Substitutions in a minibinder against a DUF892 family protein

The target is a DUF892 family protein from Micrococcaceae.

Target sequence: MSTPQNQTPRPASIPDPHVNVDPDLSADPTPVSGEERSAADSALDRETLEDYLNQHLLGSRSGVKMFRTAADTWEGTPYAQRLVKLAEDVAADQRSLEELIARLGMKTPALQEAVGQVAEVAGRLNPVNLTRSKGNGWTQVELDLLQGALQAKAAMWDVLAELADHTPELDRAEMERLYKVAQDQQAEVQKISEETLSTRFLGGTD

Starting binder sequence: MSEEARRERRRIKRLFRERTGLDPEDNPALFQIFEYALAKNFKRHPDATPEQRREVYEAAYRIVFGEN

Folding the sequences together gives this model.
């Protein structure tokens, strides 16, 4: 069984919860003719990896939407440009994940997209985008959800960095870079949360 | 993990299923986004009433899924 893995040269001074969702043993092995080409690393379960990546792709659609909404909410403030850049970068990271899935020869099942389609239709039928009308008291929850999305993304890159030792299709250095980028993105959201405290709770400008 | 934290996680899972129609066990990444924010909020507001916690659930759902 795999040991806990240190994915990055991270200082150990702060406990960082690895959300290690132990996948139960995958009970449904896939026909594996092409995958057995990596006999030295034949432990890689490509169907489990495909499911994992597609679950993260689905979550990233909500993440991109949330960042775009946050950028819109803060339009006209000193923070707007930083949120726009975060939204653009998160959307680019989603495209990188899509490209990785395709390079791995994997598919995105239509079922995993159903939530996004329902939300898009509901959004078009609603007369007002109520995220912008909720007032500043709810923006802390929004900022925390943004961080949750980035933490989930970081966890995915962390897993992929470890898997890179078992498949030549993954570049460990690139996965570690994306992990650090996701951590930096989360830190930027934390800074925005701290800098906007007075605006969100005390009625001030900025 | 405390018993209170376990009970709250089960409550968050139930709300997730009810509102999204998705199983958290089959959608761990999406569920992690939702749970992360709610757990932080509840830790910040340990005196919140069940009704106040429900309002936070609803706000988080609308933000994650774009519903009103």
């Amino acid at each position: 069984m795999s040991t806990p893995q240190n994915q990055t040269p991270r200082p150990a001074s702060i406990p960082d919860p690895h959300v290690n969702v132990d996948p139960d043993l995958s009970a449904d092995p896939t026909p594996v003719s092409g995958e057995e080409r990596s006999a030295a690393d034949s432990a890689l379960d490509r169907e489990t990896l495909e499911d994992y990546l597609n679950q993260h792709l689905l979550g990233s659609r909500s993440g991109v939407k949330m960042f775009r909404t946050a950028a819109d909410t803060w339009e006209g403030t000193p923070y707007a440009q930083r949120l726009v850049k975060l939204a653009e970068d998160v959307a680019a990271d989603q495209r990188s994940l899509e490209e990785l899935i395709a390079r791995l020869g994997m598919k995105t099942p239509a079922l995993q997209e159903a939530v996004g389609q329902v939300a898009e239709v509901a959004g078009r039928l609603n007369p007002v985008n109520l995220t912008r009308s909720k007032g500043n008291g709810w923006t802390q929850v929004e900022l925390d959800l943004l961080q949750g999305a980035l933490q989930a993304k970081a966890a995915m890159w962390d897993v992929l960095a470890e898997l890179a030792d078992h498949t030549p299709e993954l570049d460990r250095a690139e996965m570690e870079r994306l992990y650090k980028v996701a951590q930096d993105q989360q830190a930027e959201v934390q800074k925005i949360s701290e800098e906007t405290l007075s605006t969100r709770f005390l009625g001030g400008t900025d | 993990m405390s018993e209170e934290a376990r009970r709250e996680r089960r409550r968050i899972k139930r709300l997730f299923r009810e509102r999204t129609g998705l199983d958290p066990e089959d959608n761990p990444a999406l569920f992690q986004i939702f749970e992360y924010a709610l757990a932080k909020n509840f830790k910040r507001h340990p005196d919140a009433t069940p009704e106040q916690r429900r309002e936070v659930y609803e706000a988080a759902y609308r933000i994650v899924f774009g519903e009103n």

All structures and effects on binding here are computed predictions, and none has been tested by experiment.

Following V64M, in the binder's third helix, how does the mutant compare with the starting design? It is predicted to bind far better, and becomes the running best. Methionine keeps valine's backbone hydrogen bond to target S62 and its contact with L145, and also reaches target M66. The binder shifts, its Y61 meets target A122, and its I63 and G66 form backbone hydrogen bonds to target K65. The longer, flexible side chain probably fills this nonpolar patch more fully.

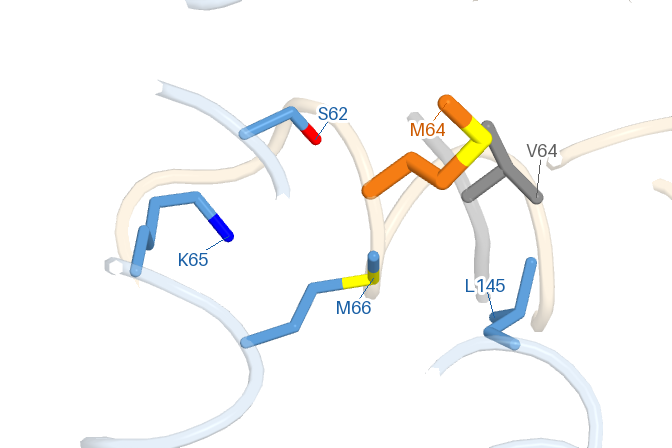
V64M, with the old side chain in gray, the new one in orange, and target S62, K65, M66 and L145 in blue. These views use one predicted model apiece and draw its polar contacts as dashes; the text counts only contacts that most of the models share.

How would you rate R19L, in the binder's first helix? Harmful, the prediction says. Arginine only grazes target V121 and L125, whereas leucine rests against L125, and binder Y61 gains contact with both. But binder D26 loses its backbone hydrogen bond to target Q55, a cost the added packing may not repay.

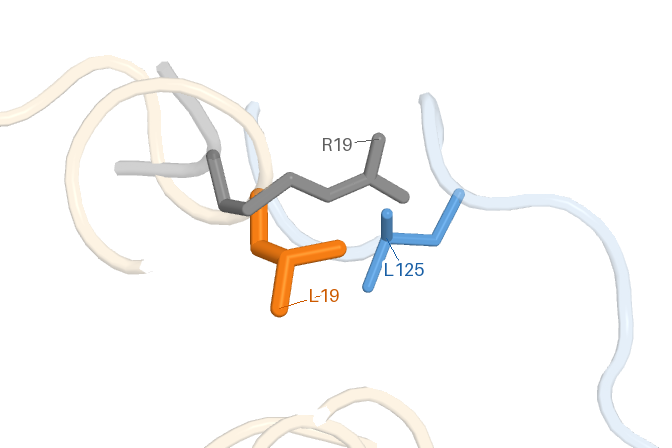
R19L beside target L125.

Which label fits F65L, in the binder's third helix: beneficial, detrimental or neutral? Detrimental, by a large predicted margin. Phenylalanine lies against target V118, while leucine merely brushes A119. The binder moves, losing its Y61 contact with target A122 and its backbone hydrogen bonds to target K65. The broad ring may brace this end of the helix.

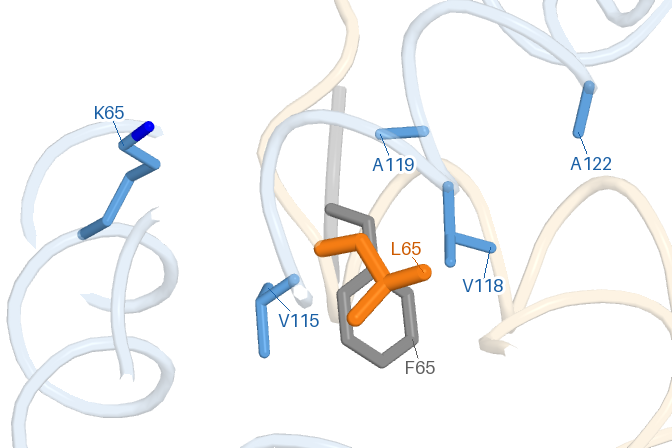
F65L with target K65, V115, V118, A119 and A122.

Would dropping Y36K, in the binder's second helix, mean missing a better binder? No, predicted binding declines sharply. Tyrosine hydrogen-bonds to target Q147 and lies across Q147, G148 and Q151. The mutant cannot be placed reliably, so its contacts are unknown, but a slender, charged lysine is probably a poor substitute for a ring covering the flat spot at a glycine.

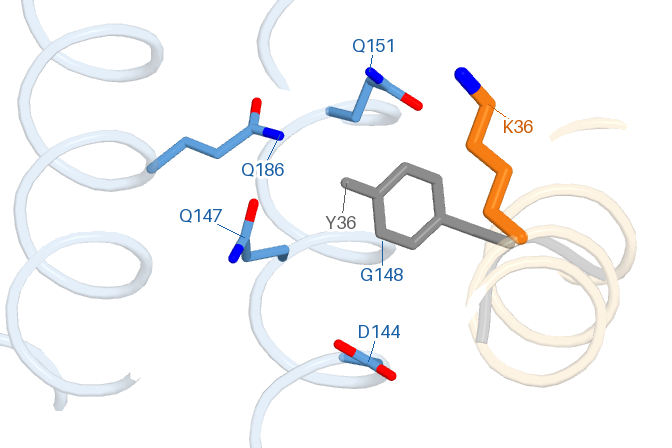
Y36K laid onto the earlier design's pose, with target D144, Q147, G148, Q151 and Q186.

Would you expect A37Y, next along that helix, to help the binder engage the target? No, it is predicted to hinder engagement severely. Alanine tucks against target D144 and L145, and with tyrosine no dependable binding arrangement emerges. There is probably room here for a methyl group but not for a ring.

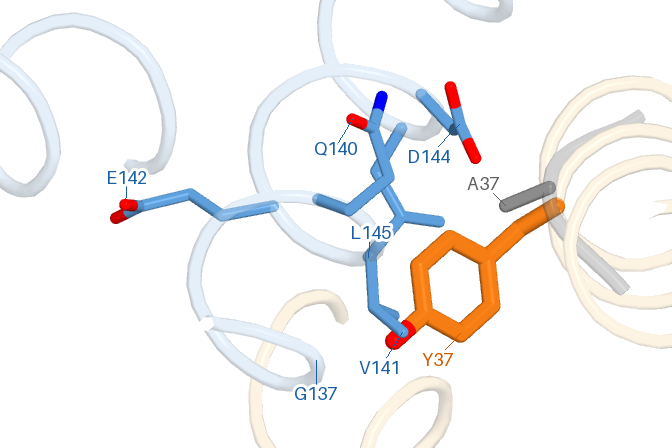
A37Y laid onto the earlier design's pose, with target Q140, V141, D144 and L145.

Which binds more tightly, the running best or the mutant with I33V in its second helix? The running best, by a wide computed margin. Isoleucine touches target G59, L145, G148 and A149. Valine, a carbon shorter, no longer reaches G59. Binder A29 picks up target Q55, but binder I63 loses its backbone hydrogen bond to target K65. A small gap here may unsettle the fit farther away.

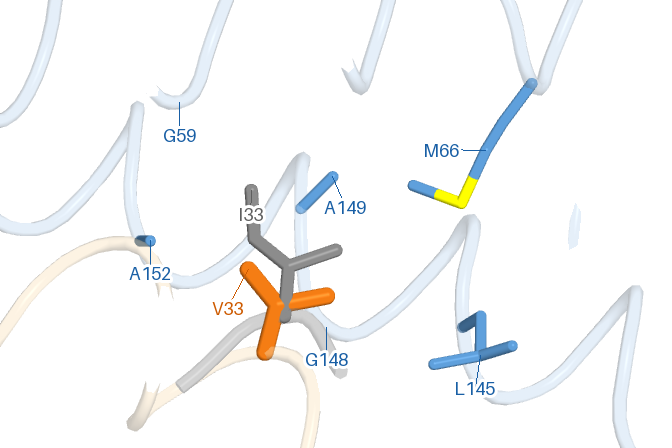
I33V with target G59, M66, L145, G148, A149 and A152.

Following A29V, early in the binder's second helix, how does the mutant compare with the running best? It is predicted to bind better, and is carried forward with V64M. Alanine touches target H56, and valine covers Q55 as well. As the binder resettles, its L30 and I33 leave target G59, and its Y36 loses the hydrogen bond to target Q147. The fuller packing at position 29 apparently outweighs these losses.

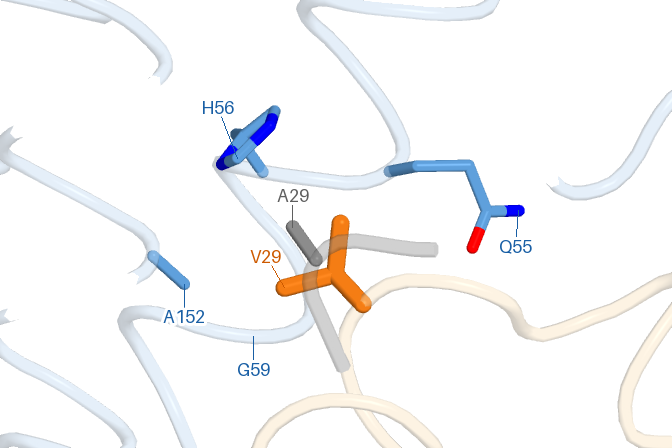
A29V with target Q55, H56, G59 and A152.

How would you rate V29L, at the same binder position? Very harmful to predicted binding. Leucine keeps target H56 but trades Q55 for A152, and the binder shifts. Its K40 gains a salt bridge to target D144, while its I63 loses the backbone hydrogen bond to target K65. The site seems to favor a compact branched side chain, larger than alanine but shorter than leucine.

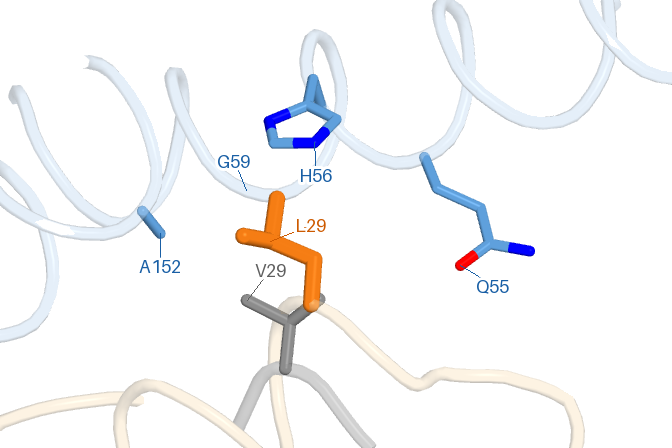
V29L with target Q55, H56, G59 and A152.

Is Y57G, in the binder's third helix, beneficial, detrimental or neutral? Beneficial in the prediction, so it joins V64M and A29V in the running best. Neither residue holds a lasting contact with the target, so local contacts do not explain the gain. The binder does shift: its Y36 meets target D144 and regains the hydrogen bond to Q147, and its V56 meets target W138. Removing the ring may let the helices settle differently, although glycine usually destabilizes a helix.

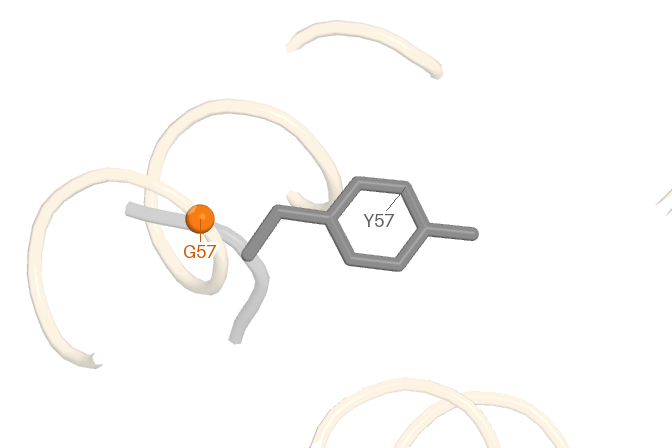
Y57G, with no target residue close enough to draw.

Would leaving out K43W, in the binder's second helix, mean missing a better binder? No, modeled binding falls steeply. Lysine has no persistent target contact, and the tryptophan mutant yields no trustworthy placement, so the contacts leave this result unexplained.

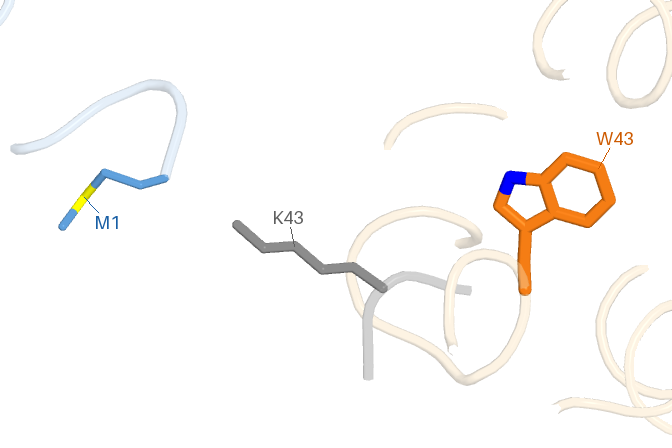
K43W laid onto the earlier design's pose, with target M1.

Would you expect E25Y, in the loop after the binder's first helix, to help engagement? No, predicted engagement is about the same. Glutamate has no regular partner on the target, while tyrosine reaches target T8 and the binder shifts. That contact lies outside the main site and seems to add little.

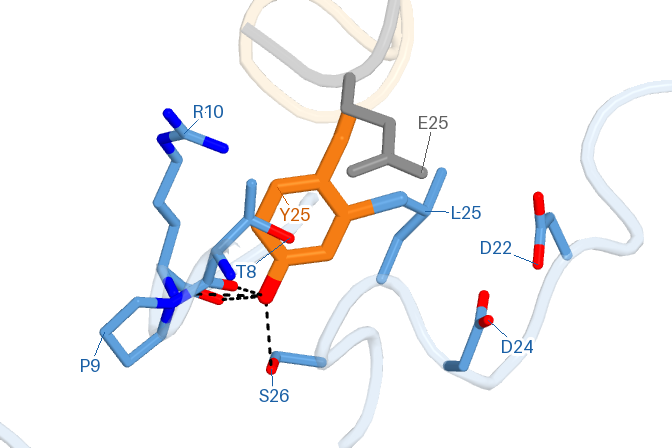
E25Y with target T8, P9, R10, D22, D24, L25 and S26.

Which binds more tightly, the running best or the M64V mutant, which restores the starting residue in the third helix? The running best, by a large predicted margin. Valine retains target S62 and L145 but loses M66. The backbone hydrogen bonds from binder I63 and G66 to target K65 vanish, as does the I63 contact with target V141. Methionine's reach appears to matter in this background too.

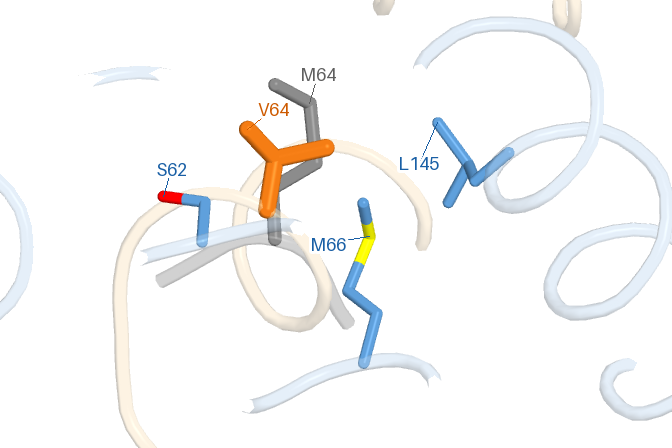
M64V with target S62, M66 and L145.

Following N27S, in the loop before the binder's second helix, how does the mutant compare with the running best? It is predicted to bind comparably, and is not kept. Asparagine skims target Q55 and L58, and serine only Q55. Binder L30 meets target G59 and binder R62 hydrogen-bonds to the backbone of target N126, without evident benefit.

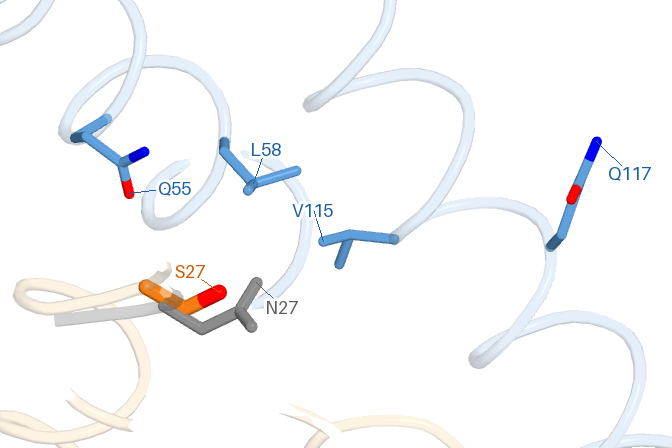
N27S with target Q55, L58, V115 and Q117.

How would you rate K13Y, in the binder's first helix? Neutral, by the prediction, so the running best stands. Neither lysine nor tyrosine stays in touch with the target, which probably explains why swapping a charge for a ring matters so little.

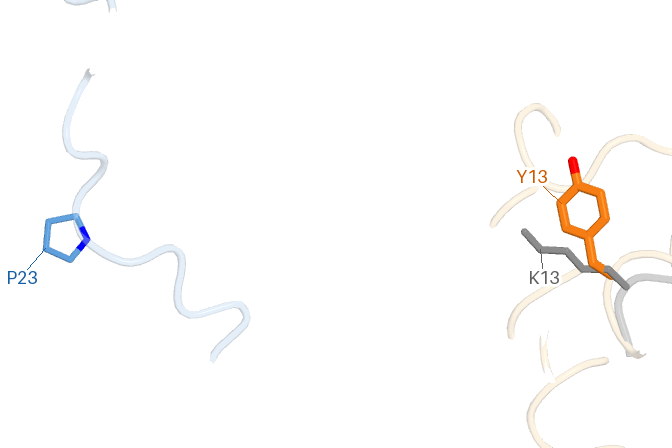
K13Y with target P23.

Which label suits R9G, also in the first helix: beneficial, detrimental or neutral? Neutral for computed binding, and arginine stays. Neither residue engages the target consistently. Binder L22 gains target V118 and binder R62 gains target L125 and L130, while binder I63 loses target V141. These changes may be minor or may cancel.

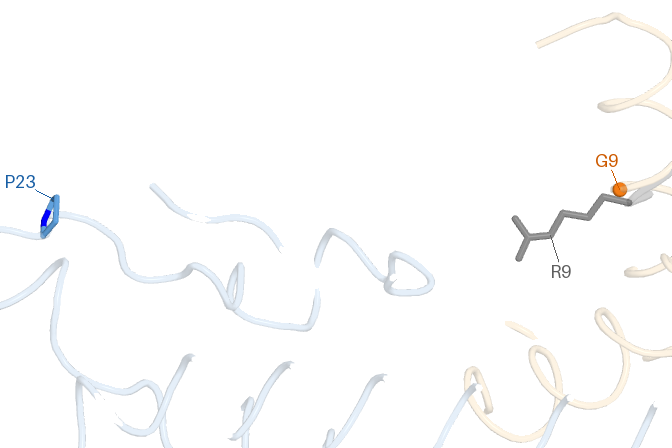
R9G with target P23.

Would dropping E18F, farther along that helix, mean missing a better binder? No, it is expected to bind about the same. Like glutamate, phenylalanine finds no stable partner on the target. New contacts from binder I63 to target T131 and from binder E67 to target G123 bring no clear advantage.

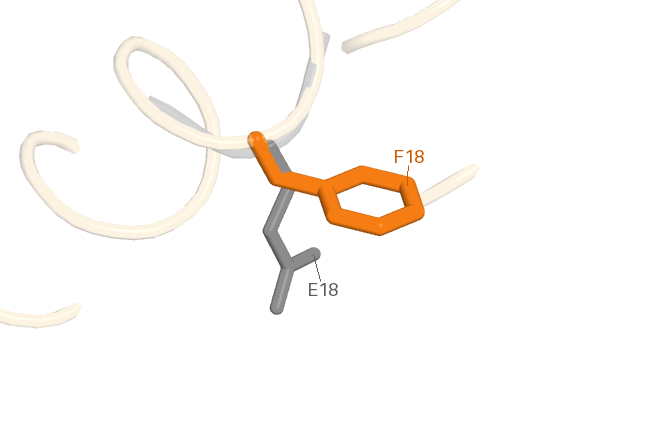
E18F, with no target residue close enough to draw.

Would you expect I33Q, in the binder's second helix, to help engagement? No, it is predicted to hinder it. Glutamine keeps target G148 and A149 and hydrogen-bonds to the backbone of G59, but gives up isoleucine's contact with L145. The binder shifts, and its L22 meets target V118. Together with I33V, this suggests that the position needs both isoleucine's size and its nonpolar character.

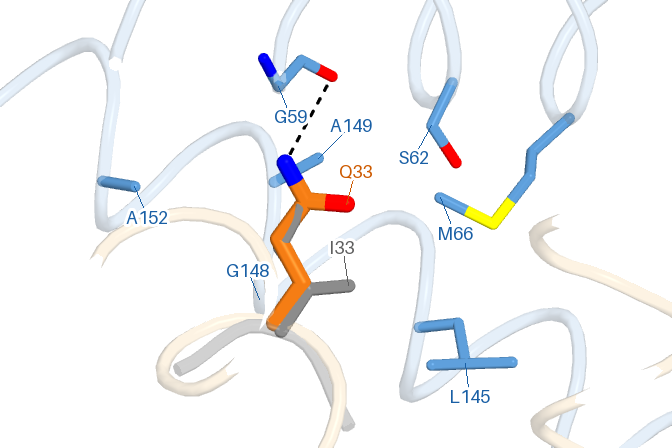
I33Q with target G59, S62, M66, L145, G148, A149 and A152.

The best design overall carries A29V, Y57G and V64M. It is predicted to bind far better than the start, with a confidently modeled interface.

Final binder sequence: MSEEARRERRRIKRLFRERTGLDPEDNPVLFQIFEYALAKNFKRHPDATPEQRREVGEAAYRIMFGEN

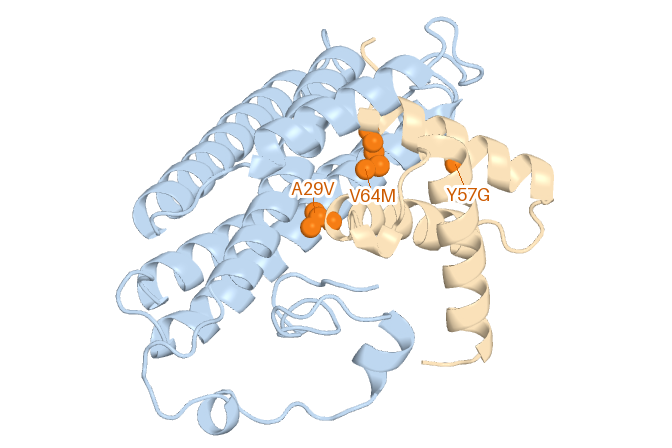
The whole final complex, with the target in pale blue, the binder in pale orange, and the positions of A29V, Y57G and V64M as orange spheres.

So what does this target want from a binder? The predictions favor a second helix closely fitted to the target's helices: compact valine at 29 against target Q55 and H56, nonpolar isoleucine at 33 against target L145, G148 and A149, tyrosine at 36 hydrogen-bonding to target Q147 and Q186, and small alanine at 37. Positively charged binder K40 and R44 form salt bridges with target D144, though no mutant tests them.

On the binder's third helix, the predictions favor long, nonpolar methionine at 64 spanning target M66 and L145, aromatic phenylalanine at 65, and glycine over tyrosine at 57, probably for an indirect reason. Binder E55, V56 and A59 cover target W138, while binder I63 and G66 make backbone hydrogen bonds to target K65. Loss of that I63 bond repeatedly accompanies a large fall in predicted binding.

The predictions argue against shortening binder position 33 or making it polar, putting leucine at 19, 29 or 65, putting lysine at 36, and adding bulky rings at 37 or 43. The substitutions tried at 9, 13, 18, 25 and 27 make little predicted difference, even when they add contacts around the edge of the site.